# A nanobody against a helical face of a DUF4276 protein

The nanobody covers a mostly helical surface of a DUF4276 family protein from Gammaproteobacteria. One helix from the middle of the target's sequence and another near its C terminus present a mix of aromatic, small nonpolar and charged side chains. All structures here are predicted, and every verdict on binding is computed from their interfaces rather than measured.

Target sequence: MNLYFLVEGETERKVYEKWVQYQFPHLKLVERIKDIQSNSYYIVSGGGIPAIIDRIENAFKEIKYHGIFDHFLICLDSEQLPYAVSFRRIADKILEIQNKIDKKHSFKTHIIMQHCCIETWFLGHQKMLRRNLTNSELIKYKKFYDVSQFDPELMEYPPGYLTKASFHLRYLQEMLKEHNMDNKNRQMIYTKNNPFIVIKDAHYLNALKERCETTTHLSSLKYLLDIWHDFGHKV

Starting nanobody: QVQLQESGGGLVQAGGSLRLSCKASGITVSSYIMTWYRQAPGKERELVALISKKGERWTVDSVKGRFTISRDNVQNTVYLEMNNLKPEDTAVYYCNAFPERGLPQYWGQGTQVTVSS

Predicted complex (target, then binder):
């Protein structure tokens, strides 16, 4: 099985690199598309919208040229738009490209909408938000919206933030900071350039899977996990 | 056999109202992302309104506050309520059913809406 990932930025590239490794330990990451063989995956970052939309067509051409990929996964933030709107816009672009390039191909295309951003998914780690908080900003965030009880994908943002994504990032940073202070770890802070704290091992992903299995929360992540489940059950 | 049948289009004066209907057969509308598109002469088809499987509603900014999408699961029908119609709303309106995964999407035949000044 050969996978091609088109992701928004370097955060997603690092996250999907590790998550695919944890989910499919038999797949090998290749850094150059020409080195792709059997049981491999390739990840390229396309930048945000609108730049990534232009790269979808180039990725289609590249996948068809090599002819050995089974799945094309396009991973994007929904940001300020509703999930279904963002999904529909990308689906329309893919259909436009497919009509232009010839519909006959042997690979399947999957749209993965990270609703509203990838940090929203990380807020779903239920045990990471402690019961007894000392961080004054985190106490305010929890009172505004308790991500341990309510679906992070439904969280809006309070006055003082420009976007849902900026608030979700700040909430995640304070949540992880509070947790790490008790573990005597040095200041390992989540940033978009350094997501290591959430991908250092499989435990974070497994906690998110549990949230998806025991609740109706994180439905956009569950969509991805269901696709990956189907990959694991094909011979 | 899957069929989406639009109705309720026609000629209306500016400021008037219309209600479009999309009756589905062969599918259950609550299992799909249901959308209304429109296409004016010489223009590309644009997304106007959407209702998700969970019932979340959305409209494009140009019709916000004037158009409302709704769904009746008993009648298996999707509606577009159009109020305060303007000449720029003149187009063929299409109903669409989109499954997200594993199934084909379906289109209706379209219904003409014409708004006169």
């Amino acid at each position: 099985m050969n996978l091609y990932f088109l992701v928004e930025g370097e955060t997603e590239r690092k996250v999907y690199e590790k998550w695919v490794q944890y989910q499919f330990p038999h797949l090998k990451l290749v850094e150059r598309i020409k080195d792709i063989q059997s049981n491999s995956y390739y990840i390229v970052s396309g930048g945000g919208i609108p730049a990534i939309i232009d790269r979808i067509e180039n990725a289609f051409k590249e996948i068809k040229y090599h002819g050995i990929f089974d799945h094309f996964l396009i991973c994007l933030d929904s940001e300020q738009l509703p999930y279904a709107v963002s999904f529909r816009r990308i689906a329309d672009k893919i259909l436009e490209i497919q009509n232009k390039i010839d519909k006959k191909h042997s690979f399947k295309t999957h749209i993965i909408m990270q609703h509203c951003c990838i940090e929203t998914w990380f807020l779903g780690h239920q045990k990471m938000l402690r019961r007894n908080l000392t961080n004054s900003e985190l106490i305010k965030y929890k009172k505004f919206y308790d991500v341990s009880q309510f679906d992070p994908e439904l969280m809006e943002y309070p006055p003082g933030y420009l976007t849902k994504a900026s608030f979700h990032l700040r909430y995640l940073q304070e949540m992880l900071k509070e947790h790490n202070m008790d573990n005597k770890n040095r200041q390992m802070i989540y940033t978009k350039n350094n997501p290591f704290i959430v991908i250092k091992d499989a435990h974070y992903l497994n906690a998110l899977k549990e949230r998806c299995e025991t609740t109706t929360h994180l439905s956009s992540l569950k969509y991805l996990l269901d696709i990956w489940h189907d990959f694991g059950h094909k011979v | 056999q899957v069929q989406l049948q639009e109705s309720g289009g026609g000629l209306v004066q500016a400021g008037g109202s219309l209600r479009l209907s999309c009756k589905a057969s062969g599918i259950t509308v609550s299992s799909y992302i249901m959308t209304w598109y429109r296409q004016a002469p010489g223009k590309e088809r644009e997304l106007v309104a959407l209702i998700s499987k969970k019932g979340e509603r959305w409209t494009v900014d140009s019709v916000k506050g004037r158009f409302t999408i709704s769904r009746d699961n008993v009648q298996n029908t999707v509606y577009l309520e159009m109020n305060n119609l303007k000449p720029e709303d003149t187009a063929v309106y299409y109903c669409n059913a989109f499954p997200e995964r594993g199934l084909p999407q379906y289109w209706g035949q379209g219904t003409q809406v014409t708004v006169s000044s």

Residues are numbered sequentially along each chain, not by an antibody scheme. At the outset, the binder's CDR2 lies over target P82, A84 and V85, while CDR3 reaches from target F87 across to Y223 and D230. Binder Y37, N96 and Q105 all hydrogen-bond to target R88. Each variant is built on and compared with the incumbent, the best design so far.

## The CDR2 contact and the middle of CDR3

L50M replaces a CDR2 leucine that rests against target A84, V85 and R88. The variant is a much poorer predicted binder. Methionine keeps A84 and V85 but loses R88. In CDR3, binder L103 gains target A91, while E100 leaves target F87 and R101 loses its salt bridge to target D230. Leucine's compact, branched shape may seat the nanobody in a way that a flexible chain cannot.

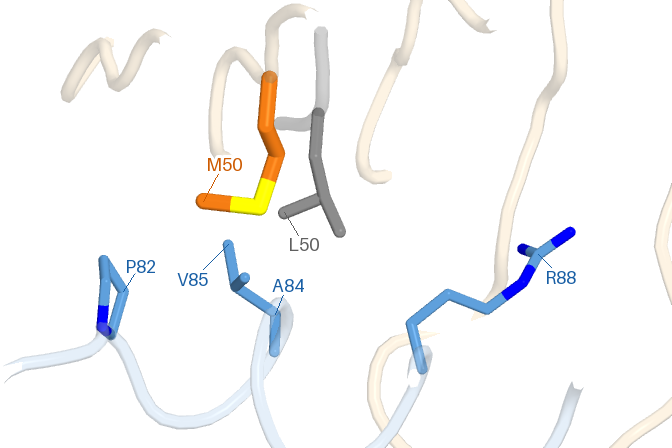
L50M beside target P82, A84, V85 and R88, with the old side chain gray, the new one orange and the target residues blue. Each close-up shows one of several predicted models, with close polar atoms joined by dashes; some don't hold up in repeat predictions, and the text doesn't count them.

Binder E100 hydrogen-bonds to target Y83 and leans on F87. With E100N, the modelled interaction gets much weaker. Asparagine gives up both contacts and makes only a backbone hydrogen bond to target Y223. It is probably too short and polar to lie along these aromatic rings.

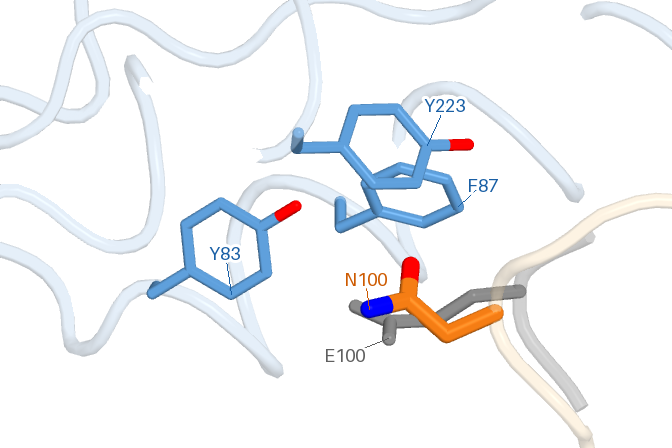
E100N with target Y83, F87 and Y223.

R101V removes the arginine that lies against target Y223 and pairs with D230. This is expected to reduce affinity. Valine settles against target F87 and I111 instead, and binder E100 loses its contact with F87. The new nonpolar contacts apparently do not repay the loss of arginine's hold on the C-terminal helix.

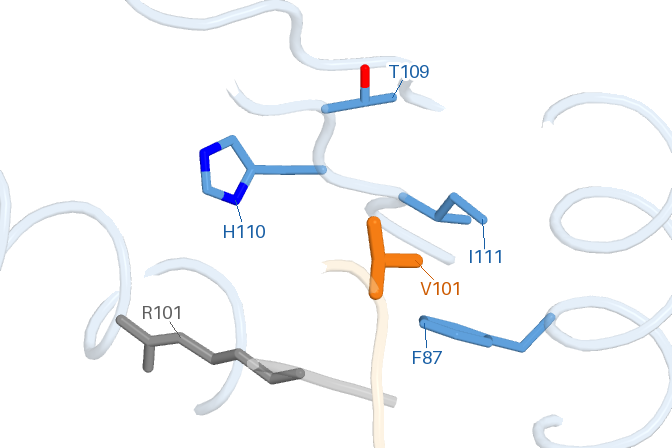
R101V near target F87, T109, H110 and I111, with the old binder laid onto the new pose.

F98V+R101W changes that arginine together with binder F98, whose ring meets target F87, R88 and A91. The predicted effect is strongly negative, and the nanobody can no longer be placed reliably. Lost bulk at 98 and lost charge at 101 are both plausible causes, but the pair does not separate them.

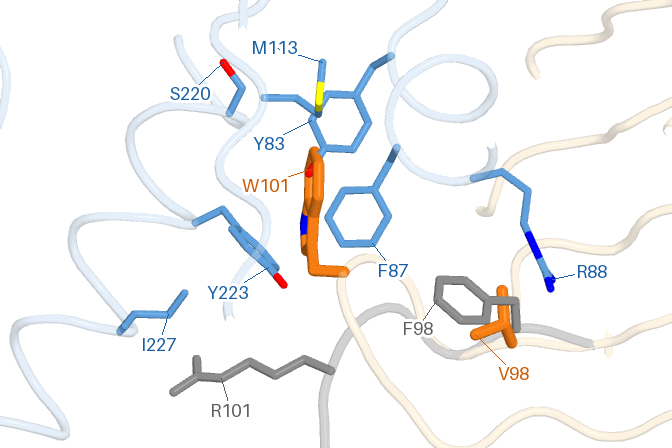
F98V+R101W laid onto the earlier design's pose, near target Y83, F87, R88, Y223 and I227.

## Around target R88 and D230

L50W puts a large indole in place of the leucine that touches target A84, V85 and R88. It is predicted to diminish binding sharply. No dependable binding arrangement emerges, so crowding against the helix is only a reasonable guess at the cause.

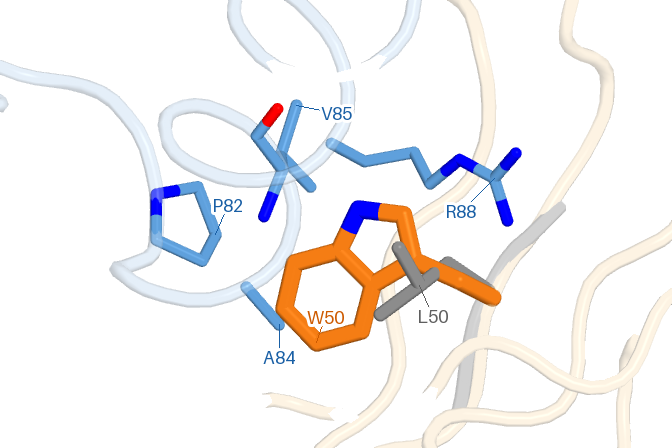
L50W superposed on the earlier design's pose, with target P82, A84, V85 and R88.

N96Q+R101A lengthens the binder asparagine that hydrogen-bonds to target R88 and truncates the arginine that reaches target Y223 and D230. The result is a far poorer predicted binder with no well-defined position on the target. Alanine cannot form the salt bridge, and glutamine may overshoot R88; either could contribute.

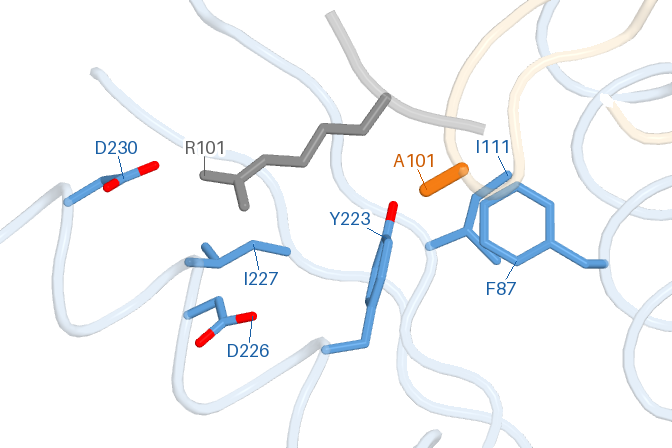
R101A laid onto the earlier design's pose, near target F87, I111, Y223 and D230.

L50N keeps roughly the size of the leucine lying on target A84, V85 and R88, but makes it polar. The modelled interaction becomes far weaker, and the pose is too uncertain for contacts to be read. An amide would find little to hydrogen-bond with on alanine and valine side chains. Together with methionine and tryptophan, this suggests that the site selects for both shape and hydrophobicity.

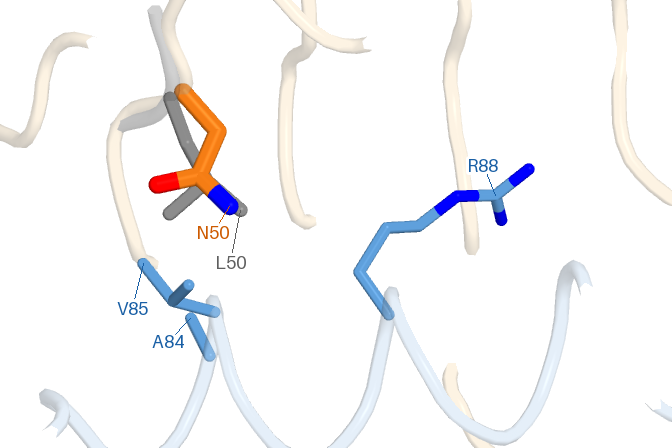
L50N with target A84, V85 and R88.

F98Q exchanges the ring against target F87, R88 and A91 for a flexible amide. The predicted effect is negative. Glutamine touches and hydrogen-bonds to R88 but lets go of F87 and A91. Binder R101 abandons target D230 in favor of Y83, F87 and the backbone of S219, and binder E100 slips off F87. Nonpolar bulk at 98 may therefore help organize the rest of the loop.

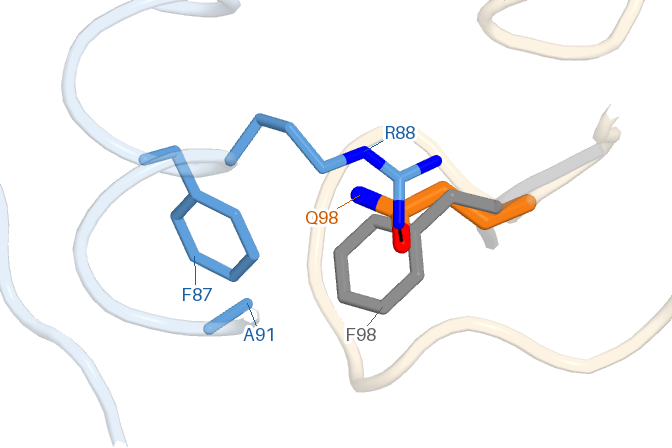
F98Q with target F87, R88 and A91.

N96Q+R101K makes two conservative substitutions, in a hydrogen-bond partner of target R88 and in the salt-bridge partner of target D230. The pair is expected to reduce affinity greatly and yields no trustworthy pose, so the starting design remains the incumbent. Keeping a positive charge at 101 is not enough here, though the fault could lie with glutamine, lysine or both.

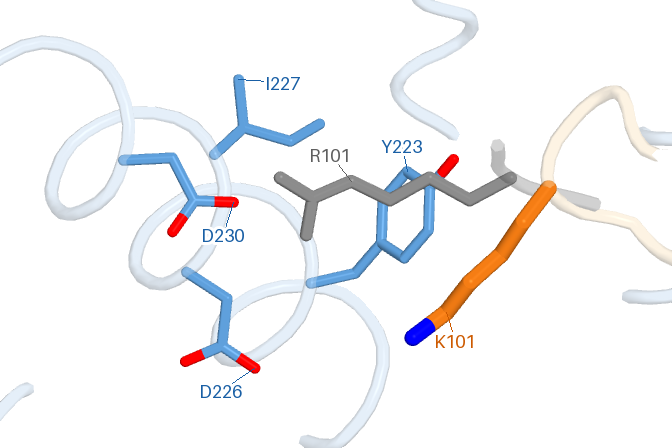
R101K with target Y223, D226, I227 and D230.

## CDR3 and the target's aromatic residues

E100M swaps the glutamate that bonds to target Y83 and touches F87 for an uncharged chain of similar length. This is predicted to boost binding, and the variant becomes the incumbent. Methionine nestles among target Y83, F87 and Y223, with a backbone hydrogen bond to Y223. Asparagine made that backbone bond too, so the gain probably comes from a long nonpolar side chain covering the rings.

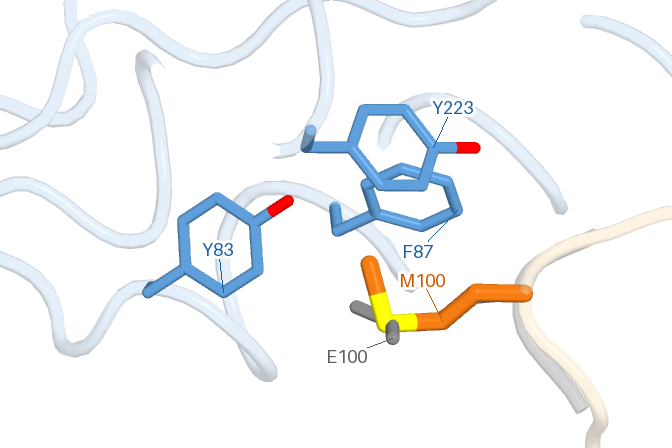
E100M with target Y83, F87 and Y223.

Next door, P99A replaces a binder proline that has no consistent contact with the target. The modelled interaction gets much stronger, and the substitution is carried forward with E100M. Alanine makes no lasting contact either, but binder L103 now lies against target F87, I94 and I111. Releasing proline's constraint on the backbone likely lets CDR3 bring this leucine onto the hydrophobic surface.

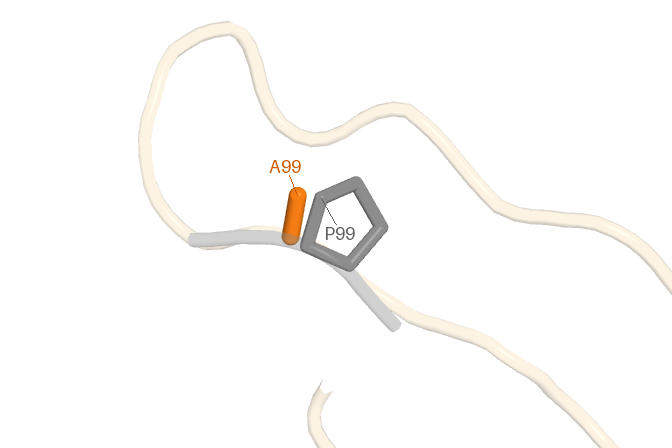
P99A, with no target residue near enough to be drawn.

## CDR1 beside target A84

I33E introduces a charge where the binder's isoleucine only grazes target A84. Predicted binding is essentially unchanged, and the incumbent keeps isoleucine. Glutamate brushes A84 just as lightly, and binder M100 picks up a contact with that alanine. The position seems peripheral enough for a carboxylate to remain solvated.

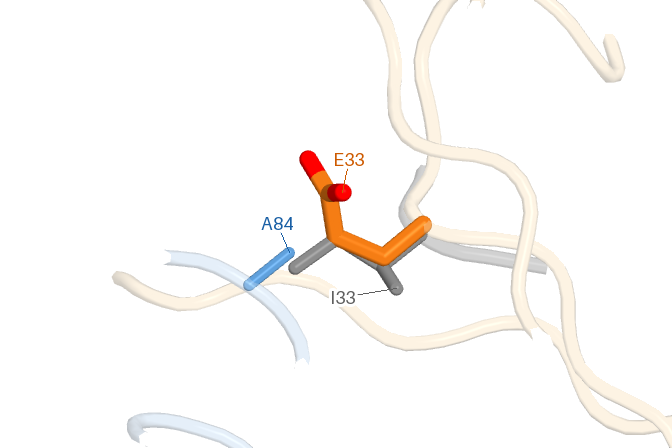
I33E beside target A84.

## The flanks of CDR3

N96Q+R101Y alters the asparagine bonded to target R88 and the arginine that now lies along target Y223 and I227 while pairing with D230. The predicted effect is heavily negative, with no reliable placement of the nanobody. Tyrosine cannot replace the ion pair. Every variant containing N96Q has fared badly, but each also changed R101, so the cost of glutamine alone is unknown.

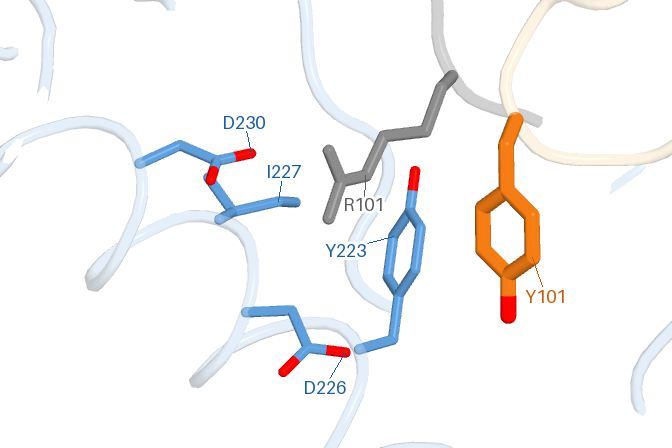
R101Y with target Y223, D226, I227 and D230.

F98T puts a small hydroxyl-bearing residue where the ring contacts target F87, R88 and A91. This variant is a poorer predicted binder and is set aside. Like glutamine, threonine touches and hydrogen-bonds to R88 while losing F87 and A91. Binder I33 gains target F87, and binder L47 gains packing against R88 as Y37 loses it. Again, a hydrogen bond seems a poor trade for nonpolar coverage.

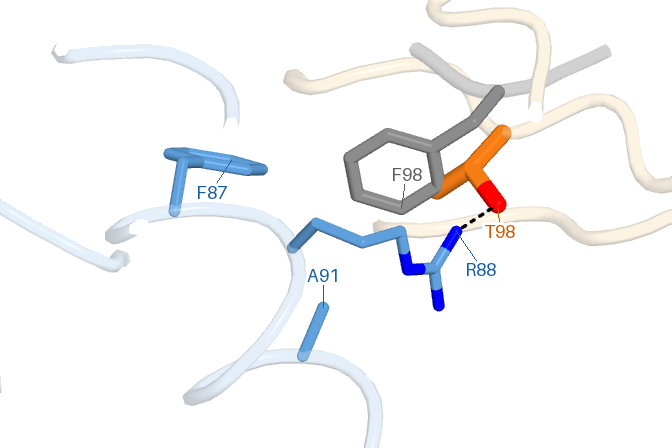
F98T with target F87, R88 and A91.

F98L+P104R replaces the same ring on target F87, R88 and A91, along with a binder proline that makes no regular target contact. The combination is expected to enhance affinity and becomes the incumbent. Leucine loses A91 but holds both F87 and R88, while R104 finds no stable partner on the target. Binder I33 gains target F87, binder K54 hydrogen-bonds to target S219, and binder L103 extends to target T109. Leucine may preserve the packing that matters while the loss of proline lets the loop adjust, but neither substitution can be credited alone.

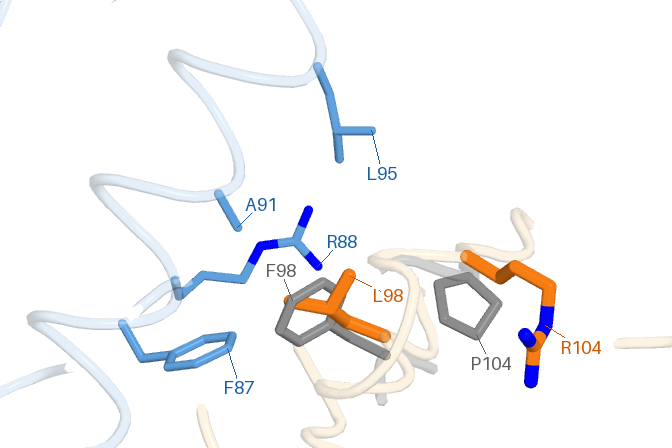
F98L+P104R with target F87, R88, A91 and L95.

## The whole interface

The best design carries F98L+P99A+E100M+P104R. It is a far better predicted binder than the starting nanobody, and its interface is modelled with confidence.

Final nanobody: QVQLQESGGGLVQAGGSLRLSCKASGITVSSYIMTWYRQAPGKERELVALISKKGERWTVDSVKGRFTISRDNVQNTVYLEMNNLKPEDTAVYYCNALAMRGLRQYWGQGTQVTVSS

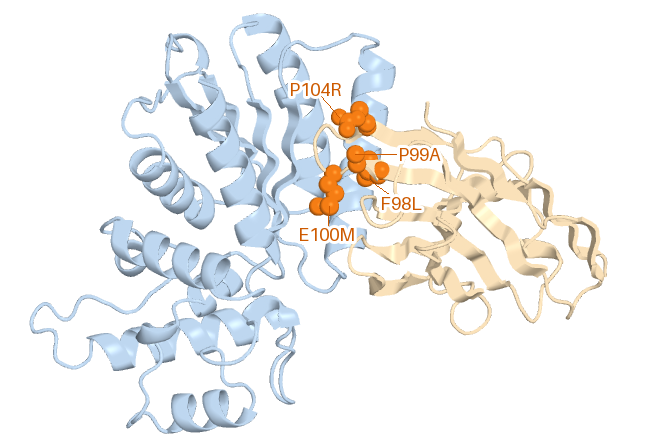
The final complex, with the target pale blue, the binder pale orange and the side chains that differ from the start as orange spheres.

The predictions favor a nonpolar CDR3 surface gathered around target F87. That means a sizeable hydrophobic residue at binder position 98, methionine at 100 among the target's aromatic rings, and L103 against target I94, T109 and I111, apparently helped by alanine in place of proline at 99. In CDR2, they favor leucine at 50 over target A84 and V85.

Polar contacts frame this packing. Binder R101 pairs with target D230, and binder Y37, N96 and Q105 surround target R88. Y37 and Q105 were never varied, nor was binder W58 on target P82 and V85, so their importance is inferred from contacts alone. Binder position 33 tolerates glutamate.

The models disfavor a bulkier, unbranched or polar replacement at 50, polar residues at 98, a short amide at 100, and giving up the arginine at 101, whether for valine alone or alongside changes at 96 or 98.